Designing a nanobody against bacterial formate dehydrogenase

The nanobody covers a largely acidic surface of bacterial formate dehydrogenase, formed by an N-terminal strand, the helix after it, and a later stretch of short helices and loops. Nothing here was tested in a laboratory: all structures and effects on binding are computed.

Target sequence: MSGAEPALTYEDEHLIAMAHQIAANMPVDQDVRERMAIHLRTFWTPVMRDRLGSLAIAHPEMVIDDVRDALQRANEGVRR

Starting nanobody: QVQLQESGGGLVQAGGSLRLSCAASGRSVSLMIVGWYRQAPGKERELVATILRSGSTNYADSVRGRFTIARDNAKNTVYLQMNSLNPEDTAVYYCNAIVFDGSTRTYLKYWGQGTQVTVSS

Co-folded model of the target and the binder:
Amino acid sequence: MSGAEPALTYEDEHLIAMAHQIAANMPVDQDVRERMAIHLRTFWTPVMRDRLGSLAIAHPEMVIDDVRDALQRANEGVRR
Amino acid sequence: QVQLQESGGGLVQAGGSLRLSCAASGRSVSLMIVGWYRQAPGKERELVATILRSGSTNYADSVRGRFTIARDNAKNTVYLQMNSLNPEDTAVYYCNAIVFDGSTRTYLKYWGQGTQVTVSS
């Protein structure tokens, strides 16, 4: 019996890939985590950020540290 | 559809090295996101290293510089080279893989059964 368990949807993987591409496009000699956090706060909805956060907790192998940290910064800085 | 088998664990003295293997069947490892986890008695399972489909790697701070994850597509295997081992590295090591399944149109996660690594002082 195969030991597969459901992990994430195709749309979820696309969300992660999008976050990684945005981080990869930032200058590497800059504070990538802070610049990425500003981008997430400014251009991603709360729903998108919450989804990425849930994926990073459930599947940490899929989300790089810079994106995970940037997401935490973005969520801590959001005011209602 | 995918099976993962870890090997290469054992008893080693502190300062020594081991290479763990995660042999995959059913799909090419080039299509997988592969992680190595470890779990010591009484502790939570923790991610140690990952290799993305792009070949990008990431490591836990506790192993950075000592462990290397690598993929060998010809052998359909992912390795964890562990150098400068210390007793705190003692754990059961598991590999996992995340891969797209066309029939369900979702990503599935598979786990191996684990291999014991014991580092003596």

Residues are numbered sequentially along each chain, not by an antibody scheme. Initially, the binder's CDR3 pairs with the target strand through Y107 and K109. Binder I33, Y37, L47, T50, N96, I98 and K109 surround target E61, while binder N58 and R64 meet target D65. Each design alters the best design so far and is compared with it.

1. How is binding affected by L52→I with F100→G? Positively, the model predicts, and both changes are carried forward. Either side chain at CDR2 position 52 only grazes the target. In CDR3, glycine gives up packing against target Y10, but the backbone of binder G102 gains a hydrogen bond to that residue, and binder N96 now rests against target E61. A more flexible loop may help, though neither change is tested alone.

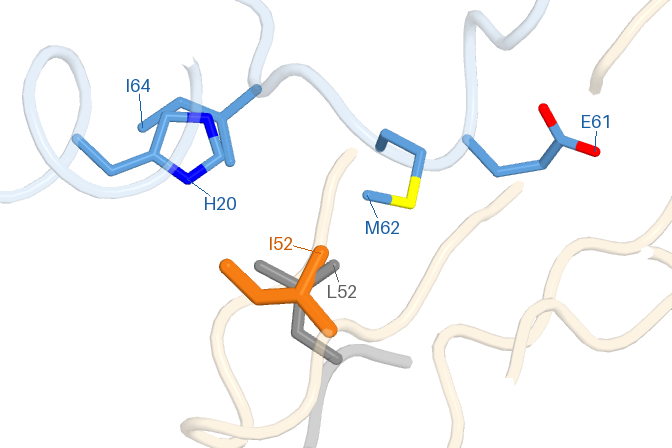
L52→I near target H20, E61, M62 and I64, with the old side chain gray, the new one orange and target residues blue. Only one of the repeated predictions is pictured each time, with dashes for its possible hydrogen bonds; a bond that most other predictions lack is treated as absent in the text.

2. In your opinion, does T50→L push affinity up or down? Far down, by prediction. Binder T50, in CDR2, lies against target E61 and hydrogen-bonds to its backbone. Leucine is bulkier and has no hydroxyl, which may be why the variant cannot be placed reliably.

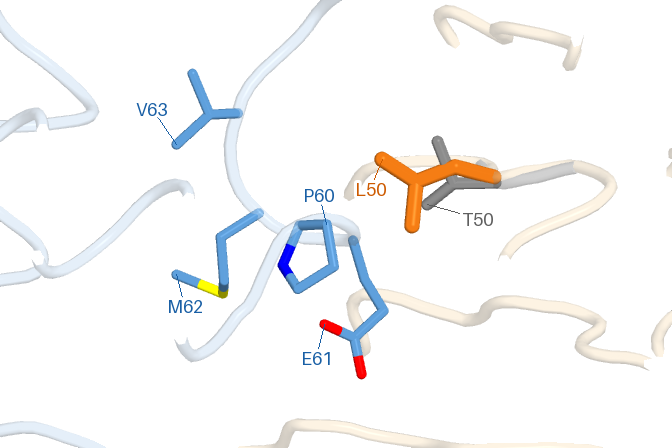
T50→L overlaid on the earlier pose, beside target P60, E61, M62 and V63.

3. What is your call on I33→H with Y107→K: keep, cut or indifferent? Cut; modelled binding worsens greatly. I33 in CDR1 nestles against target E61 and M62, while binder Y107 lies across target L8, Y10 and E13. The variant finds no convincing pose, perhaps because more polar replacements cannot reproduce that packing.

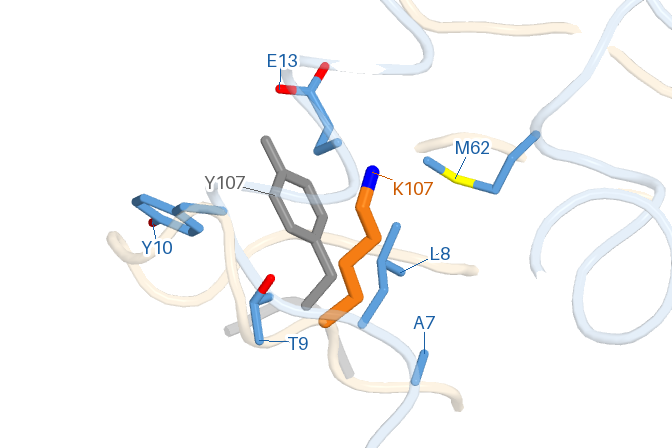
Y107→K overlaid on the earlier pose, near target L8, Y10 and E13.

4. Verdict on I52→V with K109→L? Highly detrimental in the prediction, with no dependable pose. Binder I52 makes little contact, but K109 forms a salt bridge with target E61 and hydrogen-bonds to target H59 and the A58 backbone. Leucine's side chain can do none of this, making it the likelier culprit.

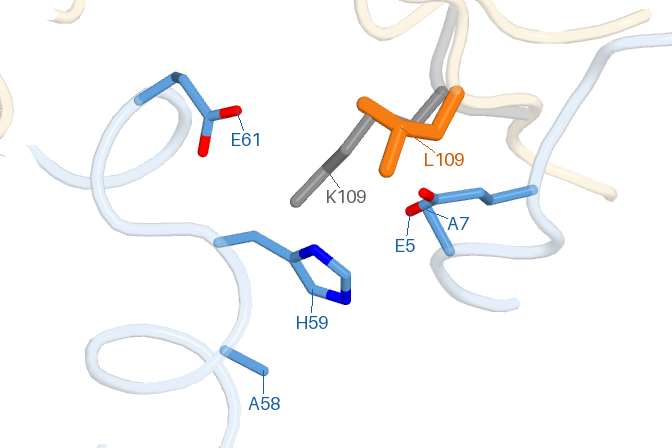
K109→L overlaid on the earlier pose, near target E5, A58, H59 and E61.

5. How does binding respond to I98→V with Y110→R, both in CDR3? Very negatively, according to the model. Valine still meets target E61 and M62, but arginine loses tyrosine's contact with target A4. Binder N96 also lets go of target E61, and binder Y107 loses its backbone bond to target A7, suggesting that the pair unsettles the wider loop.

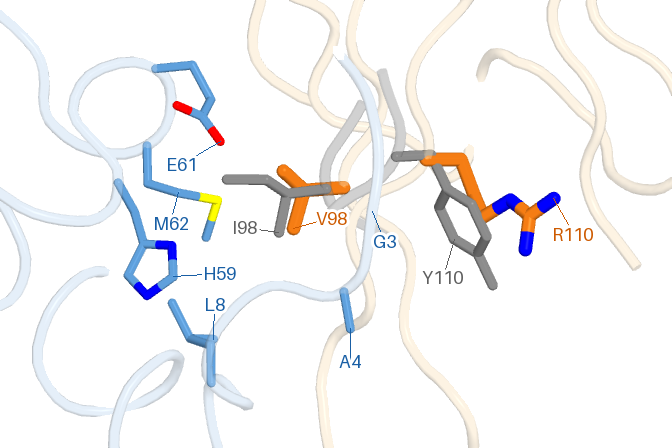
I98→V and Y110→R, with target A4, L8, E61 and M62.

6. Would you expect N58→K to raise or lower affinity? It lowers predicted affinity sharply. In CDR2, N58 touches target I64 and D65 and hydrogen-bonds to the latter's backbone. Lysine gains a salt bridge to target D65 and bonds to the target backbone at P60 and V63, but approaches the positive target R68. That repulsion, plus lost contacts from binder T50 and N96 to target E61, may outweigh the gains.

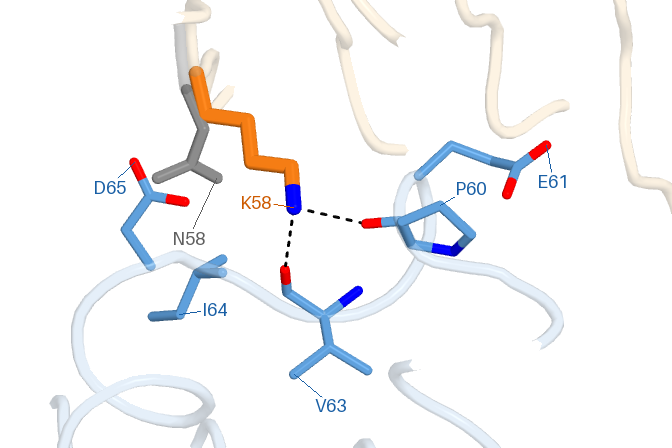
N58→K beside target P60, E61, V63, I64 and D65.

7. Keep, cut or indifferent for D101→R? Indifferent; computed binding is about level, and D101 stays. Either residue at this CDR3 position merely brushes target Y10, which probably explains why reversing the charge matters little.

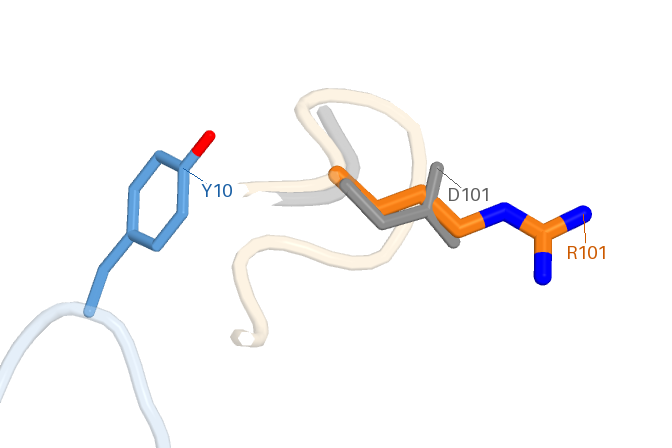
D101→R beside target Y10.

8. What is the verdict on I52→W with T106→K? Strongly detrimental to predicted binding. Tryptophan reaches target H20 and I64, while CDR3 position 106 stays at the margin. However, binder I33 loses its packing on target E61, and binder T50 and N58 lose hydrogen bonds to the target backbone. The large ring may be displacing its neighbours, though lysine could contribute.

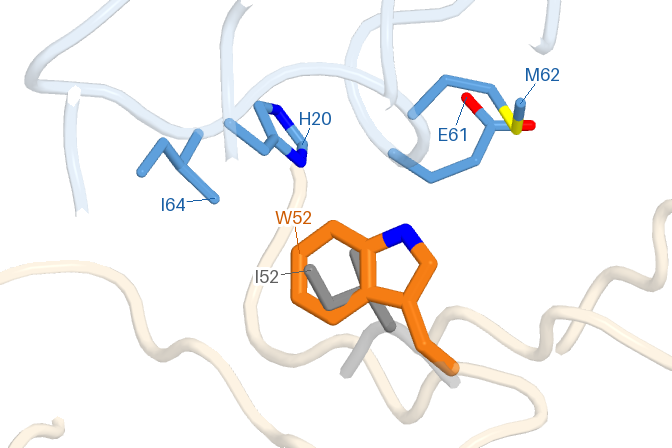
I52→W among target H20, E61, M62 and I64.

9. How is binding affected by Y59→D with G100→N? Negatively, in the model. Asparagine gains packing and a hydrogen bond with target Y10, while CDR2 position 59 loses a faint contact with target D65. Binder T50 and N58 again lose their bonds to the target backbone, so disturbing CDR2 may cost more than CDR3 gains.

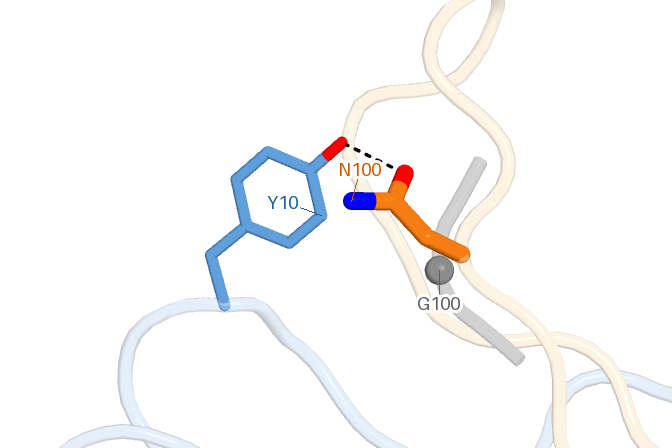
G100→N beside target Y10.

10. Which way do you think N58→M with Y107→V moves affinity? Steeply down, the model suggests, and the pose is uncertain. Methionine lacks the amide that suits the backbone of target D65, and valine is probably too small to span target L8, Y10 and E13. Either loss could be responsible.

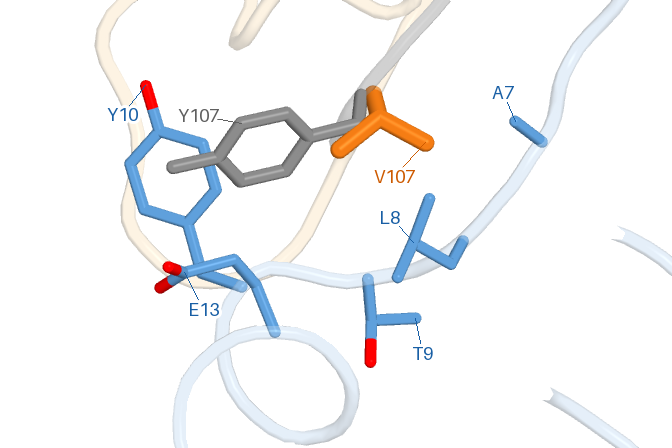
Y107→V overlaid on the earlier pose, near target L8, Y10 and E13.

11. Your call on S56→R with T106→I: keep, cut or indifferent? Keep; predicted binding improves, making this the best design so far. In CDR2, S56 has no lasting contact, whereas arginine lies against target I64 and forms a salt bridge with target D66. Isoleucine, like threonine, only skims target L8, T9 and Y10. Arginine's reach and charge are the likelier explanation, though its effect is not isolated.

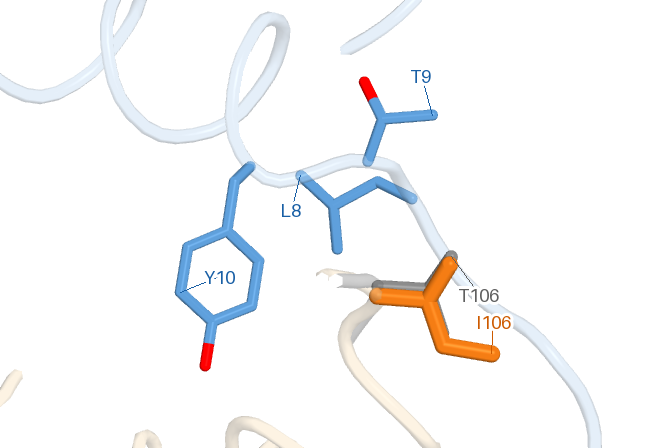
T106→I beside target L8, T9 and Y10.

12. Verdict on I52→L with R53→Y? Severely detrimental, as computed. Binder position 52 shifts its packing from target I64 to M62, and tyrosine, with no stable contact, gives up the salt bridge from binder R53 to target E13. Losing that charge pair is a plausible cause.

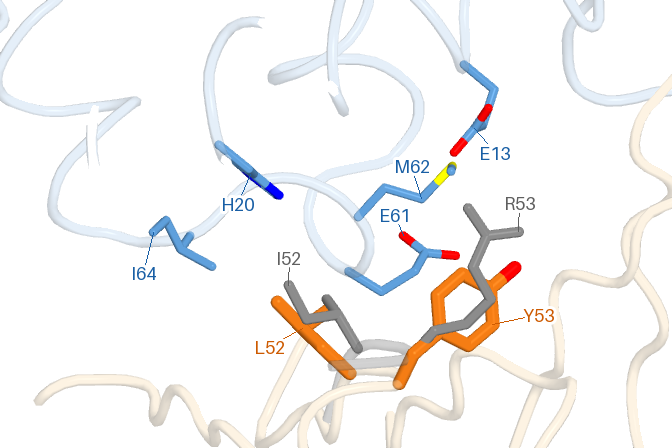
I52→L and R53→Y, with target E13, H20, M62 and I64.

13. What happens to binding with N58→I and Y110→M? It is predicted to suffer badly, and no trustworthy pose emerges. Isoleucine cannot replace asparagine's hydrogen bonds to the backbone of target V63 and D65, and methionine may cover target A4 less well than tyrosine.

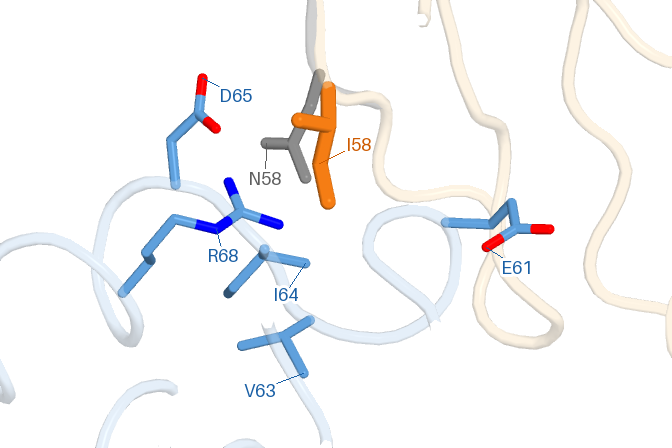
N58→I overlaid on the earlier pose, near target V63, I64 and D65.

14. In your view, does I52→L with G100→F push affinity up or down? Neither, it seems from the prediction, so I52 and G100 stay. Phenylalanine regains packing against target Y10 while binder R105 loses its backbone bond there, and leucine trades target I64 for M62. These exchanges may cancel. Since this undoes the first design's changes, their benefit appears to depend on context.

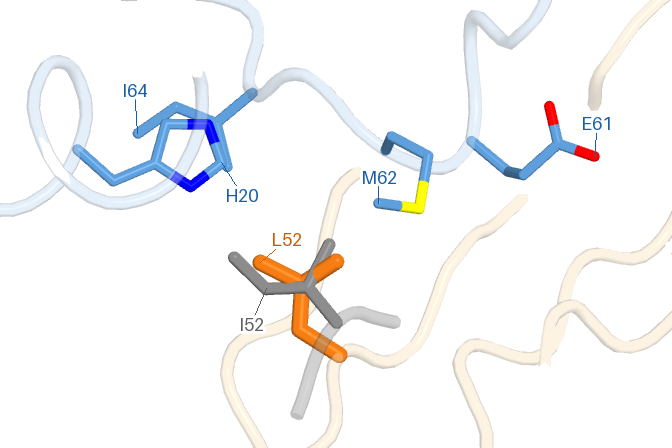
I52→L among target H20, E61, M62 and I64.

15. Keep, cut or indifferent for L108→F? Keep; modelled binding improves, and the change is carried forward. Leucine at this CDR3 position contacts only target A4, whereas the broader ring also covers target E5 and P6. Binder I106 settles against target T9, although binder I52 leaves target I64. Fuller coverage of the strand probably accounts for the gain.

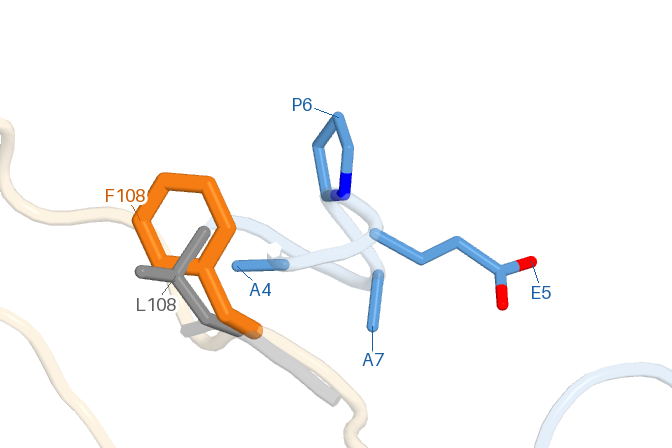
L108→F beside target A4, E5, P6 and A7.

16. Your verdict on G100→L with Y107→T? Very detrimental to expected binding, with no reliable placement. Binder G100 hardly meets target Y10, so leucine's role is unclear. Threonine removes the ring lying across target L8, Y10 and E13, a loss shared by the other Y107 variants.

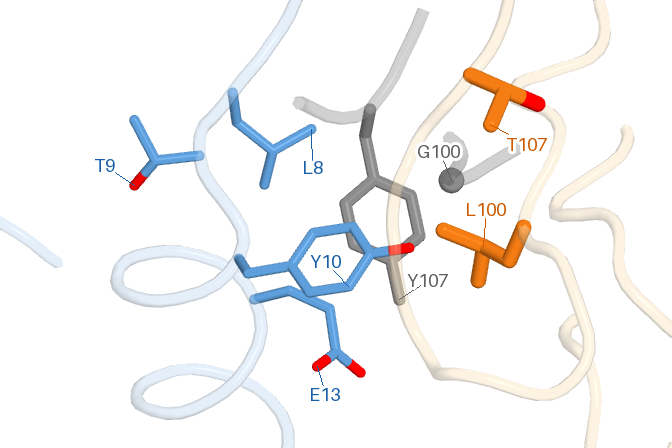
Y107→T and G100→L overlaid on the earlier pose, near target L8, T9, Y10 and E13.

The best design overall is design 15, which carries L52→I, S56→R, F100→G, T106→I and L108→F. It is predicted to bind far better than the starting nanobody, with a confidently modelled interface.

Final sequence: QVQLQESGGGLVQAGGSLRLSCAASGRSVSLMIVGWYRQAPGKERELVATIIRSGRTNYADSVRGRFTIARDNAKNTVYLQMNSLNPEDTAVYYCNAIVGDGSTRIYFKYWGQGTQVTVSS

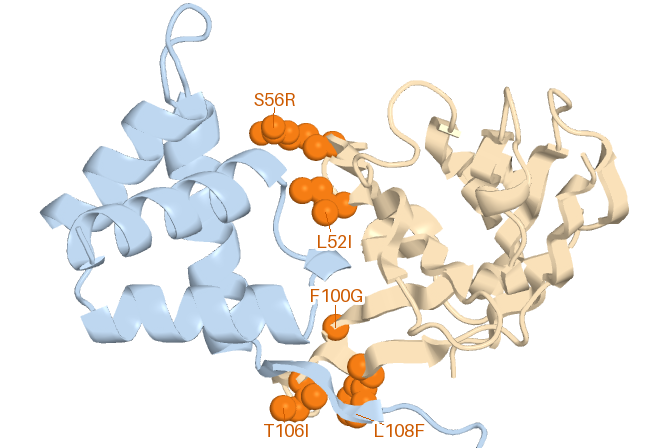
The final complex, with the target pale blue, the binder pale orange and side chains that differ from the start as orange spheres.

The predictions favor a binder whose CDR3 backbone pairs with the target strand, with aromatic side chains at 107, 108 and 110 packing along it. They favor positive binder residues facing target acids: R53 to E13, R56 to D66, R64 to D65 and K109 to E61. Around target E61 through D65, small polar binder residues T50, N58 and N96 supply hydrogen bonds, while I33 and I98 supply hydrophobic packing.

They disfavor leucine at binder position 50 and lysine at 58 and, on the less certain evidence of paired changes, tryptophan at 52 or the loss of R53, Y107, K109 or Y110. New contacts appear most useful when they extend the interface and leave the hydrogen bonds around target E61 intact.